A nanobody on the surface of an IclR family transcriptional regulator

The binder, a single-domain antibody of 117 residues, covers a mostly helical face of its target, a DNA-binding IclR family transcriptional regulator from Actinomycetes. That face mixes greasy patches with charged side chains of both signs, so a binder has to satisfy oil in one place and charge in another. Structures and binding outcomes here were all computed, and none has been tested at the bench.

Target sequence: MSTAAGEDRLLAVAAPVLMQLRDLTGESAQLYRRQGDERVCVAAAERASGLRDTVPVGSALPMGAGSAAQILLAWEEPDRLHRGLRGAKFSAATLASVRRRGWAHSVGEREQGVASVSAPIRGSGGKVIAAVSVSGPIERLTRAPGRLHAVPVMAAAERITEAMRRTS

Starting nanobody: EVQLVESGGGLVQPGGSLRLSCAASGGTIRNSIMGWFRQAPGKEREFVAAILVSKGVTAYADSVKGRFTISADNSKNTAYLQMNSLKPEDTAVYYCAKDDDGDFDDWGQGTLVTVSS

Predicted starting complex, target first:
């Protein structure tokens, strides 16, 4: 069971990775954890200037929209998956594709004009415990944001996953 | 039309190595994500590795990290998967895929890798 000490470790491991991801992609980077029927932004490295996506740390966002929500739902047990899909802006077919390729993307799901790419952070046994994301305006990320950002985002998720496993 | 042709599969003993190649024609890999996926009998196709060719950034599935290396050679329009420390669990048909617009739309026919005593 995760504790306050466990969350502090995740945040400590993730912070430098998020900064490197922001610097590599040029876009704001975030870390999300699921909390009930919401996802909470627990860390962020915001693009320094200009038009950008701003997600305050501590914000609770719905599970029915956005690439991080897709990641957090895609590997859930059937009952939670079906509940999460009700009213969602993405479909079961979308989540099947996410499971196959290992990342999620979205354009305008959470907020008009914003695109994002996310990948899973995994704990012991391969269970998804968090999602790492980049997000920003469609004008920069385009309507195919995964083309430039999916691999960097997956690499960041991989680094956080590995670091968590070494320190547990 | 883009065509991807995998080669280099075969039979190898546990602990051995193989190098897979994916030659592309009808389009350049320079500005693409090139990926490797695999499908074992009775299982769904799963992600193995990907490279953003223009920047050389790579990502790997947990099960292969540290053992497999994806690379690309723009002059030969070819992606590679170096597979080391092979295990019986790595037995599968390996597919190369190319992603230009957010989804892998171009796929090869696959090459069989069998890891067995």
């Amino acid at each position: 069971m995760s504790t306050a000490a466990g969350e502090d470790r995740l945040l400590a491991v993730a912070a430098p990775v998020l900064m490197q991801l922001r610097d590599l992609t040029g876009e704001s980077a975030q870390l999300y954890r699921r909390q009930g029927d919401e996802r909470v932004c627990v860390a962020a490295a915001e693009r320094a200037s200009g038009l950008r996506d701003t997600v305050p740390v501590g914000s609770a966002l719905p599970m029915g929209a956005g690439s991080a929500a897709q990641i957090l739902l895609a590997w859930e047990e059937p009952d939670r998956l079906h509940r999460g899909l009700r009213g969602a802006k993405f479909s079961a077919a979308t989540l099947a594709s996410v499971r196959r390729r290992g990342w999620a993307h979205s354009v305008g799901e959470r907020e008009q004009g914003v695109a994002s790419v996310s990948a899973p952070i995994r704990g012991s046994g391969g269970k998804v415990i968090a999602a790492v994301s980049v997000s920003g305006p469609i004008e920069r990320l385009t309507r195919a944001p995964g083309r430039l950002h999916a691999v960097p985002v997956m690499a960041a998720a991989e680094r956080i996953t590995e670091a968590m496993r070494r320190t547990s | 039309e883009v065509q991807l042709v995998e080669s280099g599969g075969g039979l190898v003993q546990p602990g051995g190595s193989l190098r897979l190649s994916c030659a592309a024609s009808g389009g350049t890999i320079r500005n693409s994500i090139m990926g490797w996926f695999r499908q074992a009998p009775g299982k769904e196709r799963e992600f193995v590795a990907a490279i953003l060719v223009s920047k050389g950034v790579t990502a790997y599935a947990d099960s292969v990290k540290g053992r497999f290396t994806i690379s690309a050679d723009n002059s030969k329009n070819t992606a590679y998967l170096q597979m080391n420390s092979l295990k019986p669990e790595d037995t599968a048909v390996y597919y190369c895929a190319k992603d230009d617009d957010g989804d892998f739309d171009d796929w090869g026919q696959g090459t069989l890798v069998t890891v067995s005593s």

Residues are numbered sequentially along each chain. In the starting model, the binder's second loop (CDR2) lay against target Val151, Pro152 and Met154, with Leu52, Val57 and Ala59 making the contact. Ile33 in CDR1 met target Arg147 and Val151. In CDR3, Asp103 formed a salt bridge with target Arg101, and Phe104 leaned on target Trp103. Framework residues Asp62 and Lys65 paired with target Arg165 and with target Glu158 and Glu162. Each candidate below changed the best design so far, called the parent.

The first candidate was p.Asp99Tyr/p.Asp103Gln, two swaps in CDR3. Asp99 only grazed target Trp103, while Asp103 held the salt bridge with target Arg101. If tested, the pair should come out behind the parent, which was therefore kept. Neither new side chain could be placed with confidence, so the contacts explain little. One plausible factor is that glutamine, being uncharged, cannot replace the salt bridge.

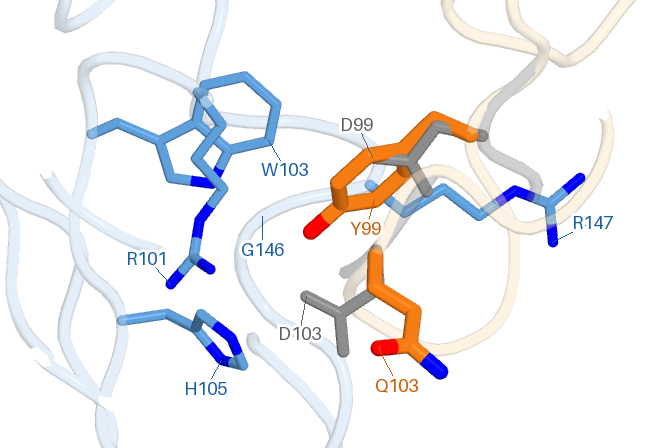
Close-up of p.Asp99Tyr/p.Asp103Gln laid onto the parent's pose, with old side chains gray, new ones orange and target residues, including Arg101 and Trp103, blue. Here and below, any dashes link polar atoms that lie close in one sampled model; the discussion ignores those that don't recur across predictions.

The next candidate made one swap in CDR2, p.Val57Ile. Val57 packed against target Val151 and Pro152. This binder carrying isoleucine was predicted to outperform the parent by a wide margin, and it became the new parent. Ile57 kept both contacts and added target Leu24. The likely reason is size: a slightly larger greasy side chain covers more of a greasy patch.

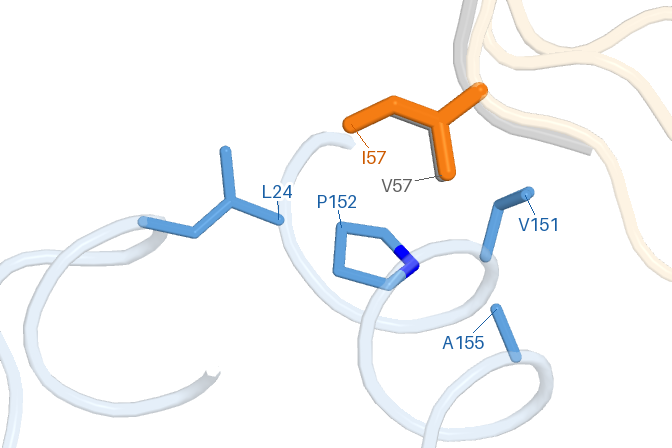
Close-up of p.Val57Ile beside target Leu24, Val151, Pro152 and Ala155.

In p.Asp99Met/p.Gly102Ala, both swaps fell in CDR3. Asp99 grazed target Trp103, and Gly102 lay lightly against target Trp103, His105, Ala144 and Arg147. The variant's engagement with the target likely remains steady, at about the parent's level, and the parent stayed. Met99 now packed against Trp103, while Ala102 kept only light contacts and lost the one to Arg147. Why the added packing brought no predicted gain is not clear from the contacts.

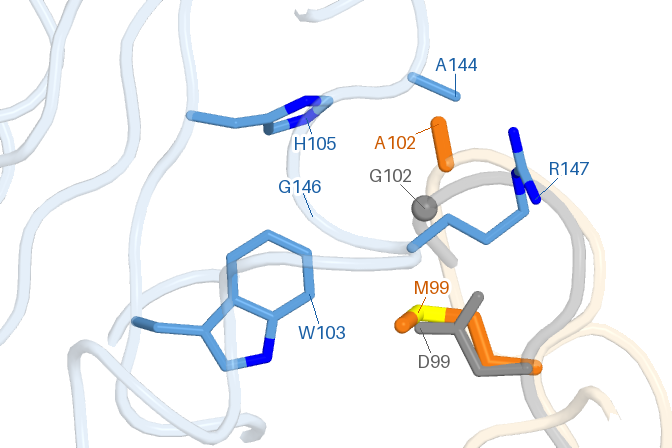
Close-up of p.Asp99Met/p.Gly102Ala near target Trp103, His105, Ala144, Gly146 and Arg147.

The candidate p.Ile57Val/p.Phe104Tyr paired a CDR2 swap with one in CDR3. Ile57 packed on target Leu24, Val151 and Pro152; Phe104 brushed target Trp103. Set against the parent, the variant's predicted affinity came out behind, so the parent was retained. Val57 no longer reached Leu24, and Tyr104 found no steady partner. The smaller valine probably contributed, in keeping with the earlier single swap at this position, though the share of Tyr104 is unknown.

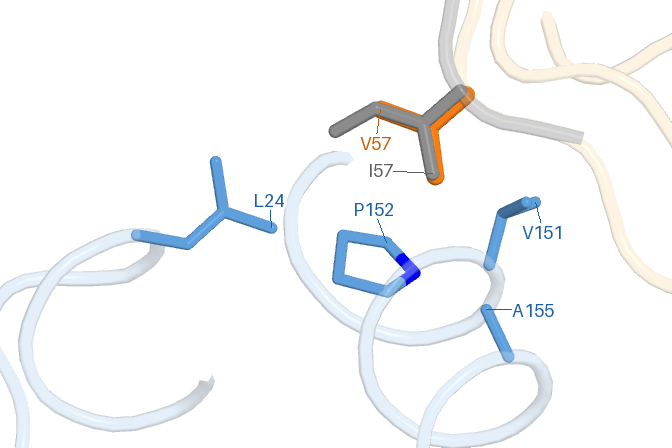
Close-up of p.Ile57Val near target Leu24, Val151, Pro152 and Ala155.

Next came p.Ile57Leu/p.Phe104Tyr, starting from the same two side chains and the same contacts. Predicted target binding was diminished, and the parent stayed. Leu57 packed only on target Pro152, giving up Leu24 and Val151, while Tyr104 now packed on target Arg101. Leucine is as greasy as isoleucine but differently branched, so shape may matter here as well as oiliness. The pairing leaves that uncertain.

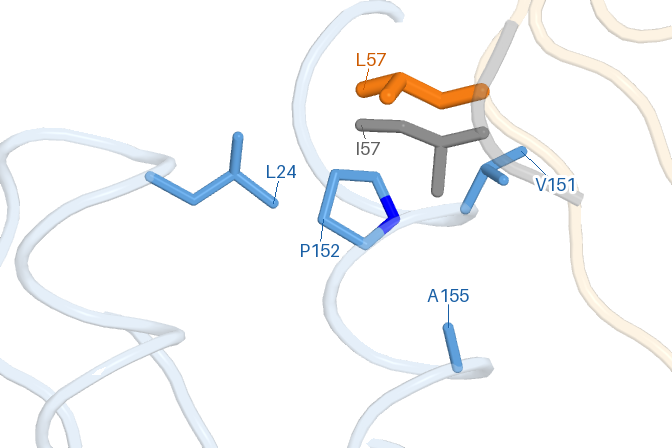
Close-up of p.Ile57Leu near target Leu24, Val151, Pro152 and Ala155.

The candidate p.Ile33Val/p.Asp99Met joined a CDR1 swap to one in CDR3. Ile33 packed on target Arg147 and Val151, and Asp99 grazed target Trp103. Introduced together, the swaps gave a predicted affinity that was improved, and the variant became the new parent. Val33 kept both of its predecessor's contacts, while Met99 packed on Trp103. A greasy side chain plausibly suits that aromatic neighbor better than a charged one, but the gain belongs to the pair.

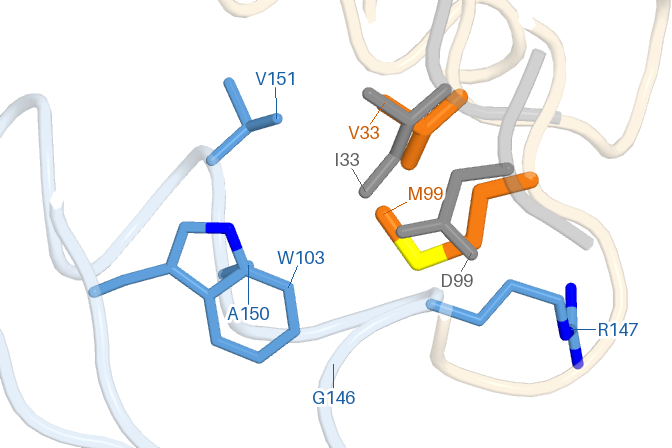
Close-up of p.Ile33Val/p.Asp99Met near target Trp103, Gly146, Arg147, Ala150 and Val151.

In p.Gly102Ala/p.Phe104Tyr, both swaps again sat in CDR3. Gly102 made light contact with target Trp103, Ala144, Gly146 and Arg147, and Phe104 had no steady partner in this parent. If tested, the variant should come out well ahead of the parent, whose place it took. Yet Ala102 still made only light contacts, now with Trp103, His105 and Ala144, and Tyr104 settled on nothing. Binder Leu52 gained packing on target Leu148, but these contacts hardly account for so large a predicted gain.

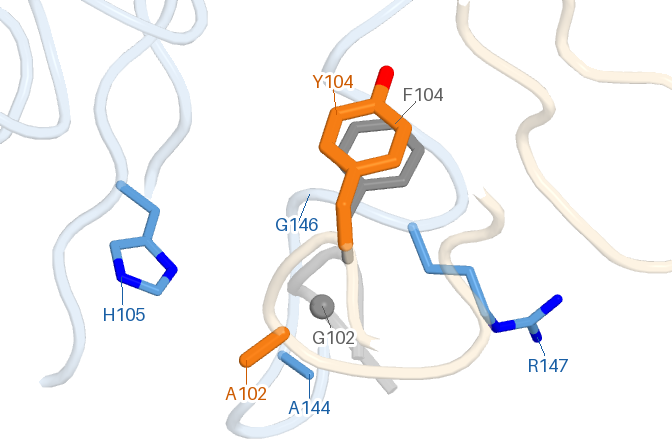
Close-up of p.Gly102Ala/p.Phe104Tyr near target His105, Ala144, Gly146 and Arg147.

The candidate p.Val33Tyr/p.Met99Phe placed two aromatic side chains where Val33 had packed on target Arg147 and Val151, and Met99 on target Trp103. This binder was predicted to underperform the parent by a wide margin, and the parent stayed. Tyr33 gained a hydrogen bond to Trp103 and packed on Trp103, Ala150 and Val151; Phe99 moved to target Arg101. Meanwhile Asp103 lost its salt bridge with Arg101, and Phe47 lost its contacts with target Arg100 and Arg101. The added bulk may have disturbed those neighbors.

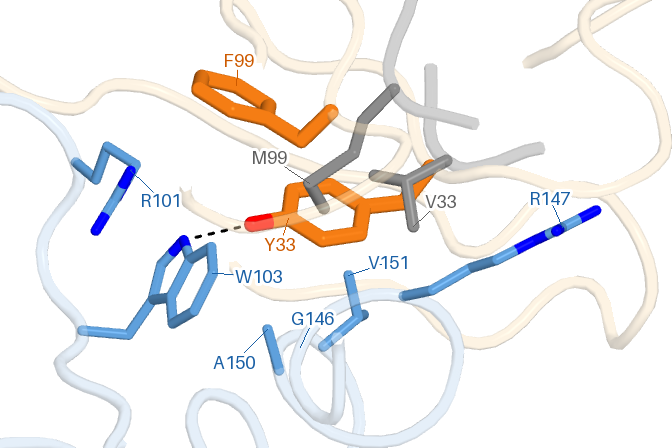
Close-up of p.Val33Tyr/p.Met99Phe near target Arg101, Trp103, Gly146, Arg147, Ala150 and Val151.

With p.Ile57Leu/p.Asp103Phe, one swap fell in CDR2 and one in CDR3. Ile57 packed on target Leu24, Val151 and Pro152, and Asp103 held its salt bridge with target Arg101. The variant's engagement with the target likely fades, and severely, so the parent was kept. Neither new side chain had a dependable modeled position. Phenylalanine carries no charge to pair with Arg101, which may be part of the cause, but the two swaps cannot be separated.

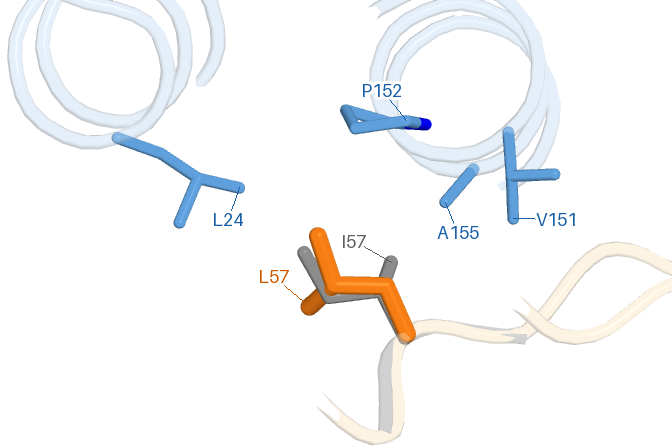
Close-up of p.Ile57Leu laid onto the parent's pose, near target Leu24, Val151, Pro152 and Ala155.

A single CDR3 swap followed, p.Met99Glu. Met99 packed on target Trp103. Set against the parent, the variant's predicted affinity came out far behind, and the parent stayed. Glu99 turned to target Gly146 and Arg147, packing on both and making a hydrogen bond to the backbone of Arg147, but it left Trp103. A charged side chain is probably a poor stand-in for a greasy one here, and the new hydrogen bond did not make up the difference.

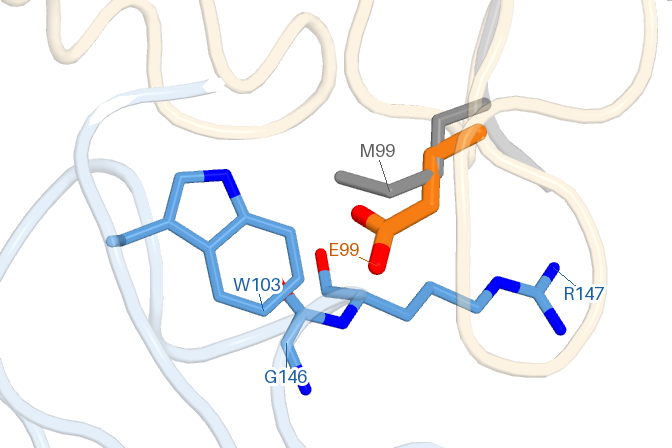
Close-up of p.Met99Glu near target Trp103, Gly146 and Arg147.

Next was p.Thr58Gly in CDR2, where Thr58 made only light contact with target Val151 and Ala155. Predicted target binding was diminished, and the parent was retained. Gly58 stayed lightly against the same two residues, but binder Val33 lost its packing on target Arg147. Glycine has no side chain, so the loop may have lost some support, though the contacts do not settle the point.

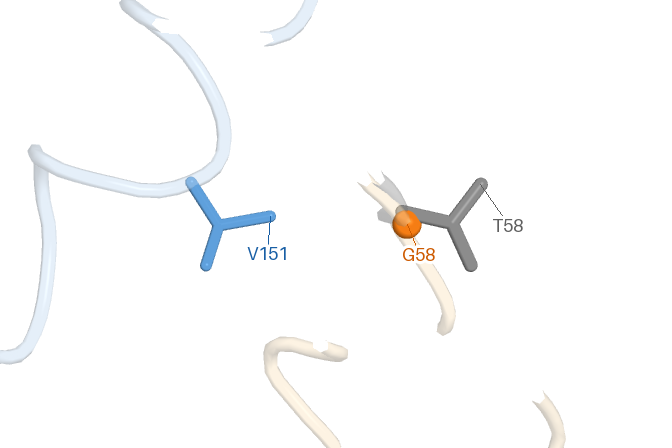
Close-up of p.Thr58Gly near target Val151.

The candidate p.Val33Glu/p.Ala102Ile changed CDR1 and CDR3. Val33 packed on target Arg147 and Val151, and Ala102 lightly touched target Trp103, His105 and Ala144. Introduced together, the swaps gave a predicted affinity that was badly compromised, so the parent stayed. Glu33 packed on Arg147, Ala150 and Val151 and formed hydrogen bonds to the backbone of the latter two, while Ile102 packed on His105. The backbone hydrogen bond from binder Asn31 to Arg147 disappeared. Setting a charge against greasy Val151 may have been costly, but the pair hides each share.

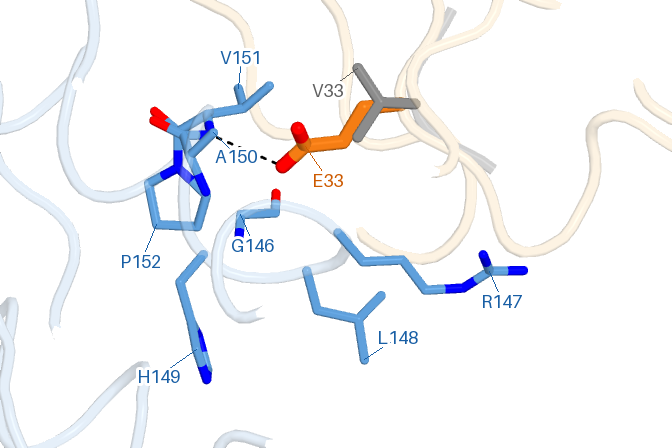
Close-up of p.Val33Glu near target Arg147, Ala150, Val151 and neighboring residues.

Then came p.Ala59Leu in CDR2, where Ala59 packed on target Met154. If tested, the variant should come out far behind the parent, which was kept. Leu59 packed on Met154 and also on target Ala155, and two CDR3 residues, Asp101 and Ala102, gained contacts. Elsewhere, Val33 lost Arg147, and Phe47 lost its backbone hydrogen bond with Arg100 and its packing on Arg101. The larger side chain probably crowded a tight spot, so extra local contact came at the expense of others.

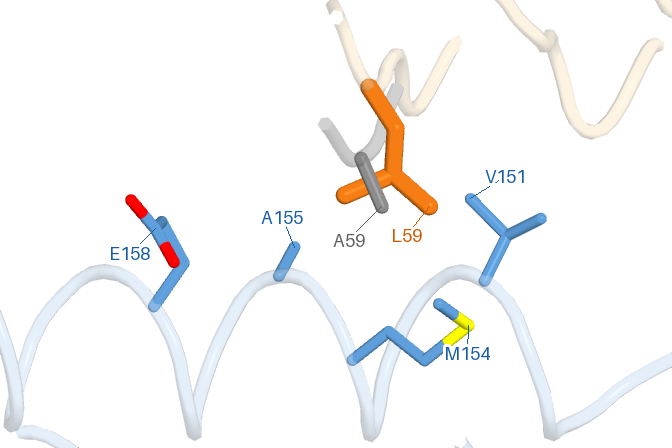
Close-up of p.Ala59Leu near target Val151, Met154, Ala155 and Glu158.

The candidate p.Ile57Asp/p.Ala59Tyr altered two nearby CDR2 residues. Ile57 packed on target Leu24, Val151 and Pro152, and Ala59 on target Met154. This binder was predicted to fall far short of the parent, which stayed in place. Neither new side chain could be positioned reliably. A charge facing a greasy patch and a bulky ring replacing a small alanine are both plausible causes, and they cannot be told apart.

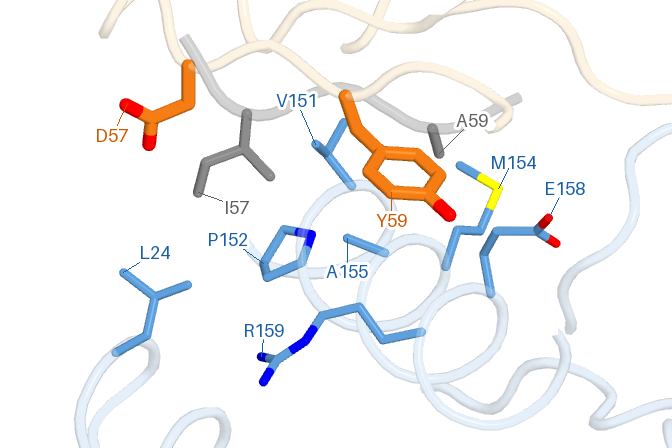
Close-up of p.Ile57Asp/p.Ala59Tyr near target Leu24, Val151, Pro152, Met154 and neighboring residues.

In p.Ile51Leu/p.Thr58Phe, both swaps were in CDR2. Ile51 lightly touched target Val151, and Thr58 lightly touched target Val151 and Ala155. The variant's engagement with the target likely remains steady, about even with the parent, which was not replaced. Leu51 and Phe58 kept the same light contacts, and binder Phe37 gained packing on target Arg101. Residues at the margin of an interface often tolerate changes in size, which may be the case here.

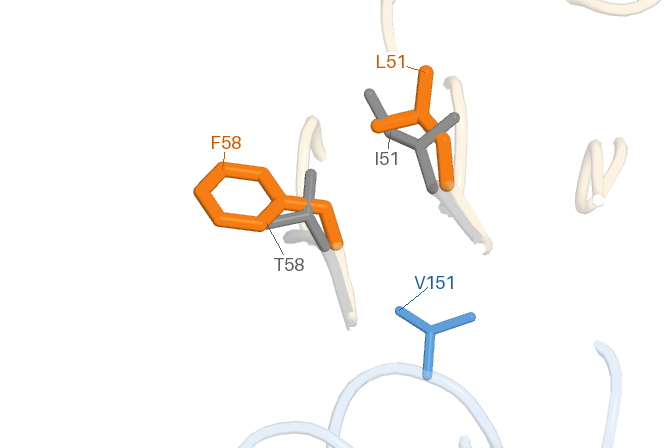
Close-up of p.Ile51Leu/p.Thr58Phe near target Val151.

The overall best was the parent established by p.Gly102Ala/p.Phe104Tyr. It differs from the starting nanobody by p.Ile33Val, p.Val57Ile, p.Asp99Met, p.Gly102Ala and p.Phe104Tyr, and is predicted to bind far better.

Final nanobody: EVQLVESGGGLVQPGGSLRLSCAASGGTIRNSVMGWFRQAPGKEREFVAAILVSKGITAYADSVKGRFTISADNSKNTAYLQMNSLKPEDTAVYYCAKMDDADYDDWGQGTLVTVSS

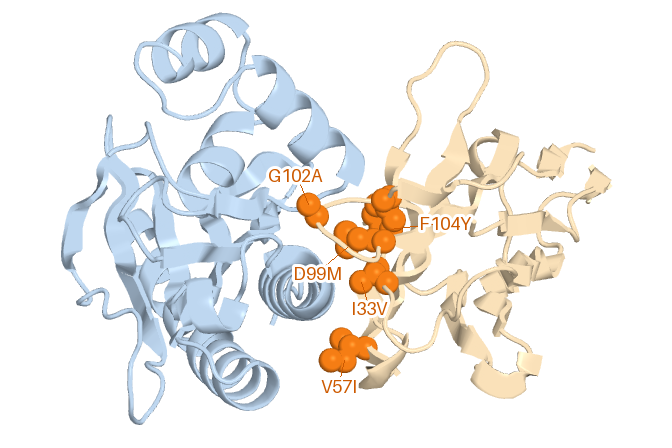
The whole final complex, with the target pale blue, the binder pale orange and the side chains that differ from the start shown as orange spheres.

What the predictions favor is a binder that matches each patch of this target in kind. Position 57 carries the clearest lesson: isoleucine, set against target Leu24, Val151 and Pro152, was favored over valine when changed alone, while leucine and aspartate fared worse in pairs. Position 59 wants a small side chain beside target Met154, since leucine alone was costly. Position 99 favors greasy methionine against target Trp103 and disfavors glutamate. Position 33 accommodated isoleucine or valine, while tyrosine and glutamate appeared only in poor pairs. Asp103 is best kept opposite target Arg101, although its replacements were never tried alone. Position 58 seems to need some side chain, but not a particular one. Alanine at 102 with tyrosine at 104 was favored as a pair, for reasons the contacts do not reveal. Framework Asp62 and Lys65, never varied, keep their salt bridges with target Arg165 and with target Glu158 and Glu162, and are sensible to preserve. Above all, the predictions warn against charge on the greasy patch, bulk in tight places, and counting a new contact as a gain before checking what was lost elsewhere.